# Antibody variants against an archaeal Cas2

The target is an archaeal Cas2, a CRISPR-associated endoribonuclease. The site considered here is a stretch of β-strand with its neighbouring helices and loops, and the binder is an antibody Fv. All structures and binding outcomes described here come from computation, and none has been measured.

Target sequence: MYIILVYDVDEKRVSKVNKFLKRYLLWRQNSVFEGEITDKLLENMISGVNKILKDQDSLIIYKFKVKSYIENIILGNDKGNTDNVI

Starting design: VH: EVQLVESGGGLVQPGGSLRLSCAASGFRFSFYTMNWVRQAPGKGLEWVGEIKDKKNSYTTHYAESVKGRFTISRDDSKNSLYLQMNSLKTEDTAVYYCARGPYGNIDVYGGIGGLDPWGQGTTVTVSS VL: DIVMTQTPLSLSVTPGQPASISCKSSQSLLDSNGFTLLNWVLQKPGQSPQRLIYEVSKRASGVPDRFSGSGSGTDFTLKISRVEAEDVGVYYCMQYLSYPTFGQGTKLEIK

Predicted complex (target, then binder):
Amino acid sequence: MYIILVYDVDEKRVSKVNKFLKRYLLWRQNSVFEGEITDKLLENMISGVNKILKDQDSLIIYKFKVKSYIENIILGNDKGNTDNVI
Amino acid sequence: EVQLVESGGGLVQPGGSLRLSCAASGFRFSFYTMNWVRQAPGKGLEWVGEIKDKKNSYTTHYAESVKGRFTISRDDSKNSLYLQMNSLKTEDTAVYYCARGPYGNIDVYGGIGGLDPWGQGTTVTVSS
Amino acid sequence: DIVMTQTPLSLSVTPGQPASISCKSSQSLLDSNGFTLLNWVLQKPGQSPQRLIYEVSKRASGVPDRFSGSGSGTDFTLKISRVEAEDVGVYYCMQYLSYPTFGQGTKLEIK
Repeated sequence: MYIILVYDVDEKRVSKVNKFLKRYLLWRQNSVFEGEITDKLLENMISGVNKILKDQDSLIIYKFKVKSYIENIILGNDKGNTDNVI
Repeated sequence: EVQLVESGGGLVQPGGSLRLSCAASGFRFSFYTMNWVRQAPGKGLEWVGEIKDKKNSYTTHYAESVKGRFTISRDDSKNSLYLQMNSLKTEDTAVYYCARGPYGNIDVYGGIGGLDPWGQGTTVTVSS
Repeated sequence: DIVMTQTPLSLSVTPGQPASISCKSSQSLLDSNGFTLLNWVLQKPGQSPQRLIYEVSKRASGVPDRFSGSGSGTDFTLKISRVEAEDVGVYYCMQYLSYPTFGQGTKLEIK
């Protein structure tokens, strides 16, 4: 499946969440990740990130069967060209 | 391991009230939509209602057959789900299951994973 | 509500023979994100329901590969390639496109 992940976490945890998510997904821009992921890897990612999150934090995952359900429109600089180690 | 354990079932007269509990463990309860499903003796499964997570404002929804009589609540600090049943009828006689729904921020409804896990159930008998 | 209709309501199968259960929904179970939200639930005798198949064809953890799901839109099938004694129970299809609704159940018995 293809996902878009968006988070809003306390500044004390932002770097840790970002570093963790780069193990699973492609960084797009601040607090936004996307990429292909299996059901098993998604479960592992959710389990792992839940150990970092606190109750005041927000993390939203939009799921799509395939990437073609998404049409990207990019205005300005496309920041998202970071490594994704899956 | 992920577990759900219901309790509070029993024998009650028509018009009576009963409160069921569901204790959750092995997962972050506060992040999930939770459901009640029932099964009358010798009958199939019937959805009773849901309660969403905190981010979705604990919104509740009910089957038409129980709306106005049943109230679902949760206490995330105790990892507990509740079903308050009022104005009970003989047709409310069933085994009541709690079942974990979807992660609240991934999709509005159960979506991809269905209901997993289910509890062992607790029996409610409404009889005069 | 989305109505789920199962056929047959009862099956009696010789061990080692295949079994097939049909489920039809009153509307398409395809969501706007490309997922088809059809599940199969098994309730073994004296036990609570358990997830068997999700997303039409994906086996839950620990479910043997003799179980397979197929279908699309409104028409779905659960197949057991070789029925075993532990497969006895009631099989429900369930949609989760909206609030869950279940088929009537199919009782599987061994001859």

Residues are numbered sequentially along each chain, not by an antibody scheme, and binder residues are marked heavy or light.

## The light and heavy CDR loops

The starting design, which is the first lead, cannot be placed reliably on the target, so its contacts are undefined. The first design alters its CDR-L1 with light G34Y and F35D and is predicted to bind more weakly. Its placement is also uncertain, leaving no contacts to explain the result.

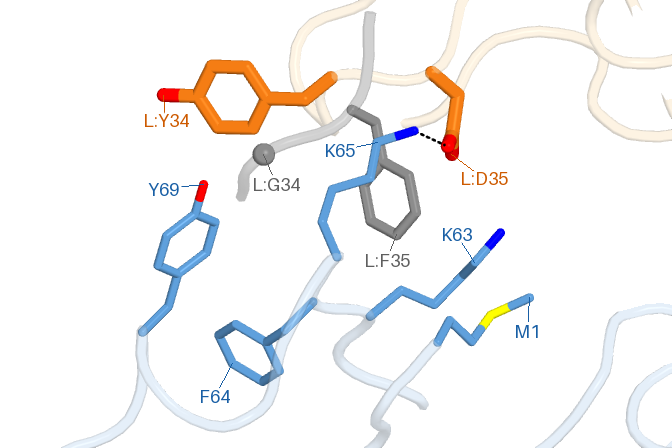
Light G34Y and F35D, with old side chains in gray and new in orange, are shown with target Met1, Lys63, Phe64, Lys65 and Tyr69 in blue. Only one of the repeated predictions is pictured each time, with dashes for its possible hydrogen bonds; the text follows the consensus of the predictions, so the two can differ.

Heavy K55Y in CDR-H2 and heavy Y103V in CDR-H3 likewise replace residues with no assignable partners. The pair is predicted to diminish binding. The pose remains unresolved, and the effects of the two substitutions cannot be separated.

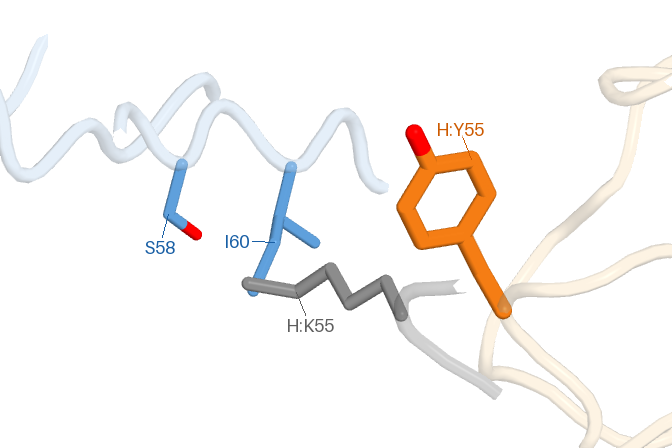
Heavy K55Y is shown with target Ser58 and Ile60.

Light F35E alone exchanges the CDR-L1 phenylalanine, its contacts still unknown, for a carboxylate. It is predicted to destabilize the complex, again without a dependable pose. Both designs with an acid here fare worse, which suggests a preference for a nonpolar side chain.

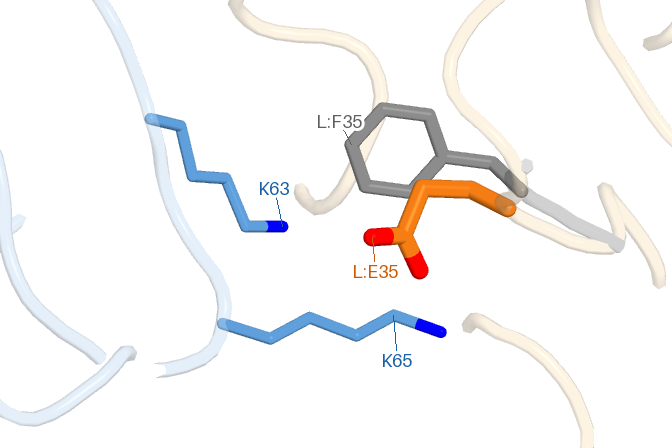
Light F35E is shown with target Lys63 and Lys65, with the old binder laid onto the new pose.

The next design combines heavy Y32I in CDR-H1 with light K58N in CDR-L2, both at positions without defined contacts. It is predicted to bind more tightly and becomes the current lead. A pose now emerges in which light Asn58 grazes target Asp39 and heavy Ile32 has no consistent partner. These sparse contacts do not explain the gain.

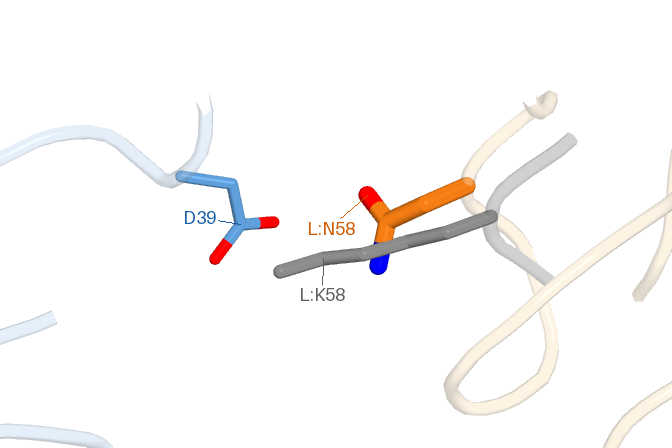
Light K58N is shown with target Asp39.

## The target strand and its adjoining loop

Heavy G111A changes a CDR-H3 glycine whose backbone hydrogen-bonds to target Lys63, while light F35W enlarges a ring that rests against target Met1, Lys63, Phe64 and Lys65. Together they are predicted to diminish binding. The binder can no longer be placed reliably, perhaps because one or both positions lack room for added bulk.

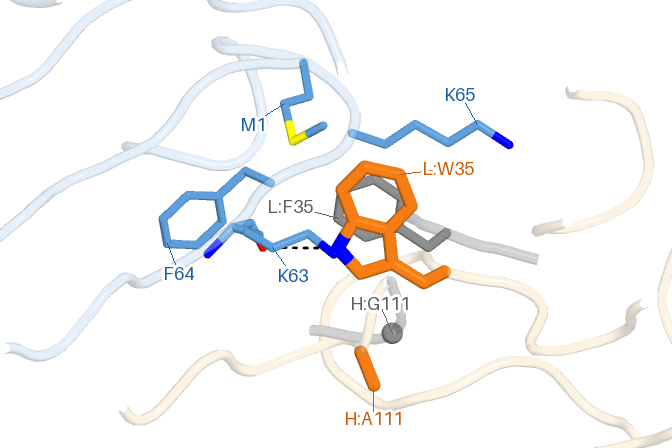
Light F35W and heavy G111A are shown with target Met1, Lys63, Phe64 and Lys65.

Heavy T33I in CDR-H1 and heavy D107T in CDR-H3 replace residues that make no persistent target contact. This design is predicted to stabilize the complex, and both substitutions carry forward. Heavy Ile33 still has no steady partner, but heavy Thr107 forms main-chain hydrogen bonds with target Leu59 and Ile61 and lies against Ile60.

Elsewhere, heavy Tyr103 and Asn105 gain contacts with target Asn50, and heavy Tyr109 meets target Ile60. Heavy Arg28 loses its salt bridge to target Asp55, and heavy Ile112 leaves target Leu42. A β-branched threonine may favor the extended backbone needed for strand pairing, although its contribution is not isolated.

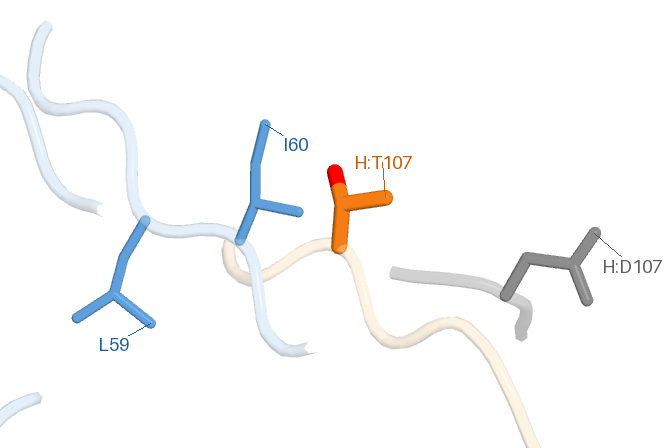
Heavy D107T is shown with target Leu59 and Ile60, with the old binder laid onto the new pose.

Heavy T107D and Y109P both fall in this paired segment. Beside the contacts of heavy Thr107, heavy Tyr109 bonds backbone to backbone with target Ile61 and Lys63 and leans on Ile60 and Tyr62. The design is predicted to bind more weakly than the current lead. Heavy Asp107 keeps the threonine's contacts, so these do not strictly require threonine. Heavy Pro109 only brushes target Ile61 and Lys63, and heavy Lys55 loses its bond to target Asp57. Proline has no amide hydrogen to donate and probably interrupts the pairing.

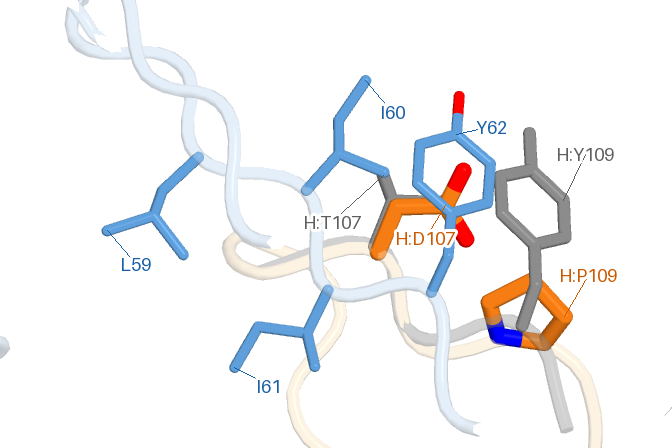
Heavy T107D and Y109P are shown with target Leu59, Ile60, Ile61 and Tyr62.

Heavy K55Y, now on its own, replaces the lysine that hydrogen-bonds to the backbone of target Asp57. It is predicted to destabilize the complex. The tyrosine makes only glancing contact with target Lys54 and Asp55, and heavy Tyr103 loses target Asn50. A flexible amine likely reaches this loop's backbone in a way that a rigid ring cannot.

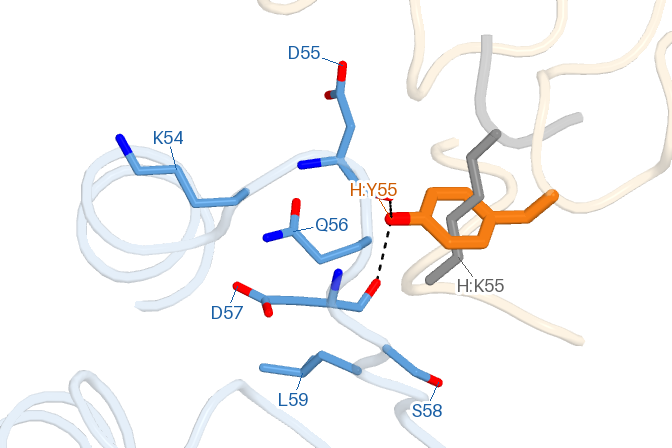
Heavy K55Y is shown with target residues Lys54 through Leu59.

Heavy K55D reverses the charge of that same partner of target Asp57, and heavy G110R replaces a glycine that skims target Lys63. The combination is predicted to bind far more weakly, and no reliable pose remains. The aspartate may be repelled by target Asp55 and Asp57, while the arginine may crowd the strand or repel target Lys63.

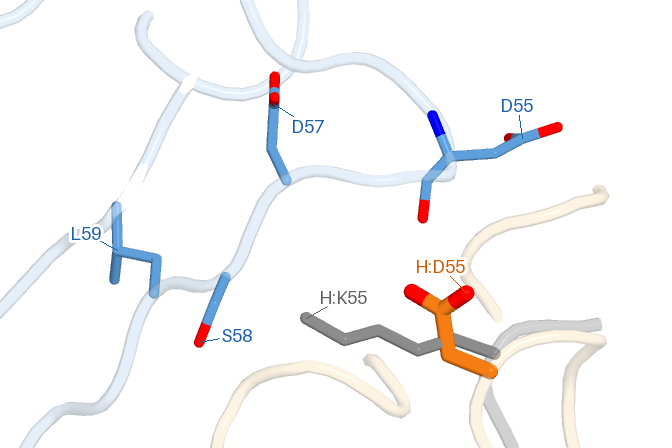
Heavy K55D is shown with target Asp55, Asp57, Ser58 and Leu59, with the variant laid onto the earlier design's pose.

Heavy F31Y adds a hydroxyl to a CDR-H1 ring that contacts target Asn50, and heavy Y109A removes the ring lying against target Ile60 and Tyr62. The pair is predicted to diminish binding. Heavy Tyr31 keeps its partner. Heavy Ala109 retains the main-chain bonds and the contact with target Tyr62 but loses Ile60, suggesting that side-chain packing matters in addition to backbone pairing.

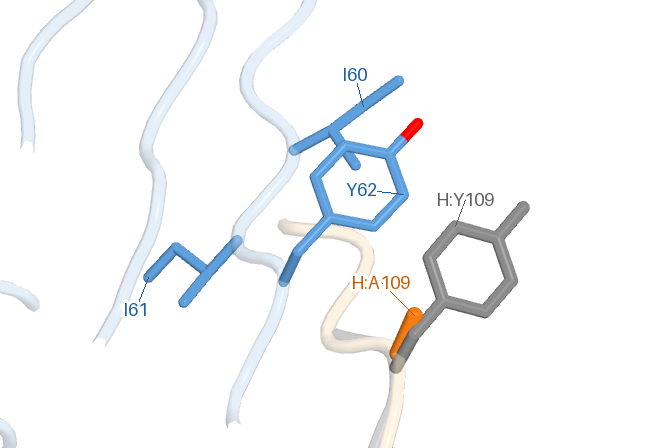
Heavy Y109A is shown with target Ile60, Ile61 and Tyr62.

## The light-chain flank and CDR-H3

Light E55F in CDR-L2 replaces a glutamate that forms a salt bridge with target Lys65 but also sits near the negative charge of target Asp39. The design is predicted to bind more weakly. The phenylalanine scarcely reaches target Lys63, and light Asn33 loses its main-chain bond to target Lys65. Light Arg51 gains a salt bridge with target Glu43, while heavy Arg28 approaches the similarly charged target Lys54. The lost bonds to target Lys65 appear to outweigh any relief of repulsion.

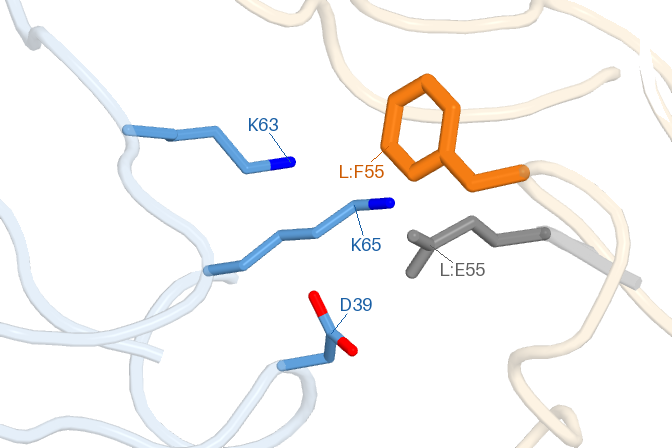
Light E55F is shown with target Asp39, Lys63 and Lys65.

Heavy V108I enlarges a valine that contacts target Ile61 and Lys63, and heavy Y109P again replaces the strand-paired tyrosine. This design is predicted to destabilize the complex severely. Heavy Ile108 keeps the valine's partners, whereas heavy Pro109 touches target Tyr62 without the main-chain bonds. Broken pairing is the likely cause, though the contacts do not explain why the penalty exceeds that of the earlier proline design.

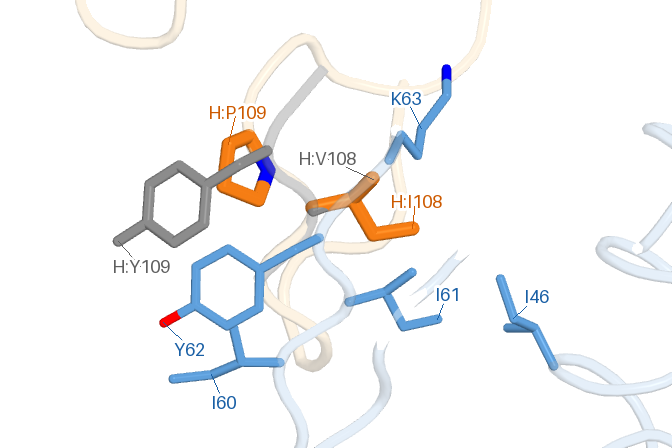
Heavy V108I and Y109P are shown with target Ile46, Ile60, Ile61, Tyr62 and Lys63.

Heavy I112E puts a charge at a CDR-H3 position with no lasting target contact in the current lead. It is predicted to boost binding and is retained. The glutamate also lacks a steady partner, but light Glu55 no longer sits close to target Asp39. The benefit may therefore be indirect, through a shift that eases repulsion.

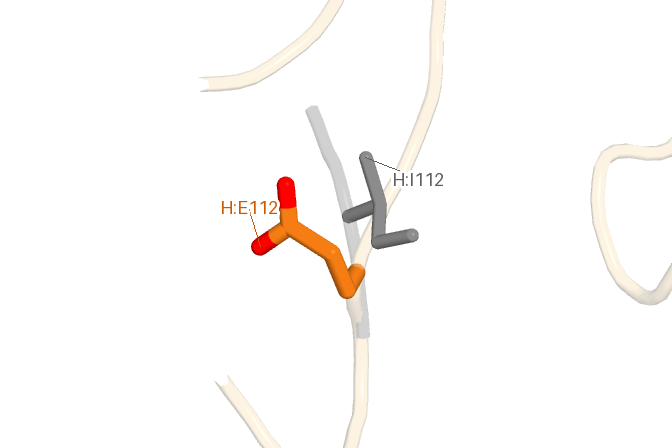
Heavy I112E is shown with no target residue close enough to be drawn.

Heavy I32Y restores the starting tyrosine at a position without regular contacts, and light G34W replaces a glycine that only grazes target Lys65 and Tyr69. The design is predicted to bind more tightly and becomes the current lead. Light Trp34 now rests against target Tyr69, while heavy Tyr32 remains unengaged. Heavy Gly111 loses its backbone bond to target Lys63, and light Asn33 loses its contacts with target Phe64 and Lys65. The new aromatic packing plausibly compensates, although neither substitution is tested alone.

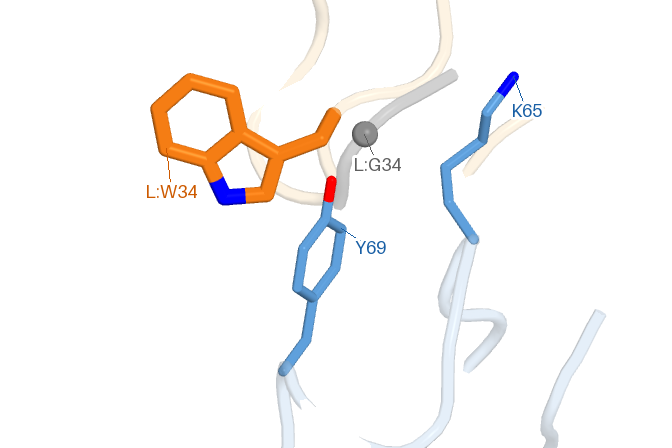
Light G34W is shown with target Lys65 and Tyr69.

Heavy G110Q and G111Y add side chains to adjacent glycines, each in marginal contact with target Lys63. They are predicted to diminish binding sharply, and the pose becomes indeterminate. CDR-H3 may need glycine's small size or backbone freedom at one or both positions as it leaves the strand.

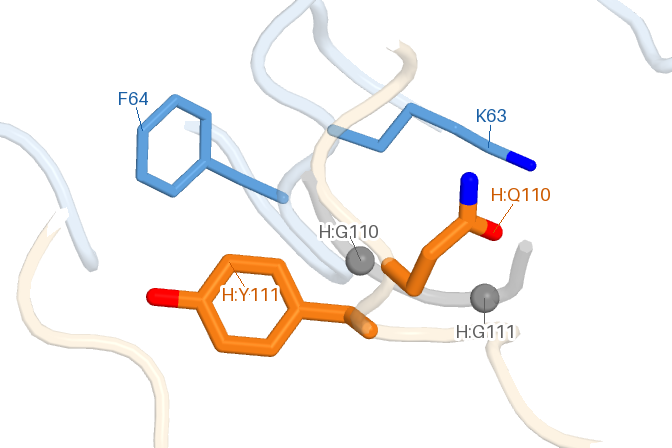
Heavy G110Q and G111Y are shown with target Lys63 and Phe64.

## The interface as a whole

The best design carries heavy T33I, D107T and I112E with light G34W and K58N. It is predicted to bind far more tightly than the start, and its interface is modelled with moderate confidence.

Final design: VH: EVQLVESGGGLVQPGGSLRLSCAASGFRFSFYIMNWVRQAPGKGLEWVGEIKDKKNSYTTHYAESVKGRFTISRDDSKNSLYLQMNSLKTEDTAVYYCARGPYGNITVYGGEGGLDPWGQGTTVTVSS VL: DIVMTQTPLSLSVTPGQPASISCKSSQSLLDSNWFTLLNWVLQKPGQSPQRLIYEVSNRASGVPDRFSGSGSGTDFTLKISRVEAEDVGVYYCMQYLSYPTFGQGTKLEIK

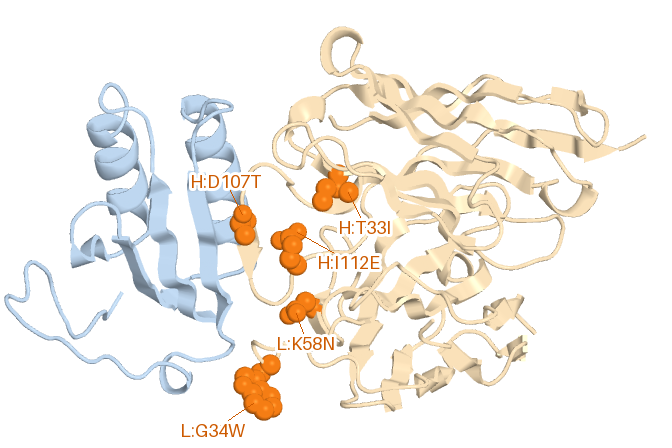
The whole final complex is shown with the target in pale blue, the binder in pale orange and the side chains that differ from the start as orange spheres.

The predictions favor a CDR-H3 that pairs with the target strand from Leu59 to Lys63, with threonine at heavy 107 and a tyrosine at heavy 109 that supplies both backbone bonds and ring packing. Heavy Tyr103 and Ile106 add nonpolar contact with target Ile46, and heavy Arg28, Phe31 and Asn105 engage target Asn50.

Around this core, the models favor heavy lysines at 54 and 55 facing target Asp55 and Asp57, and light Glu55 opposite target Lys65. Aromatic rings suit CDR-L1, with light Trp34 against target Tyr69 and light Phe35 along target Lys63 to Lys65.

The predictions disfavor an acid at light 35 and an aromatic replacement for heavy Lys55 or light Glu55. On the evidence of paired substitutions, they also argue against proline or alanine at heavy 109 and against side chains at heavy Gly110 and Gly111.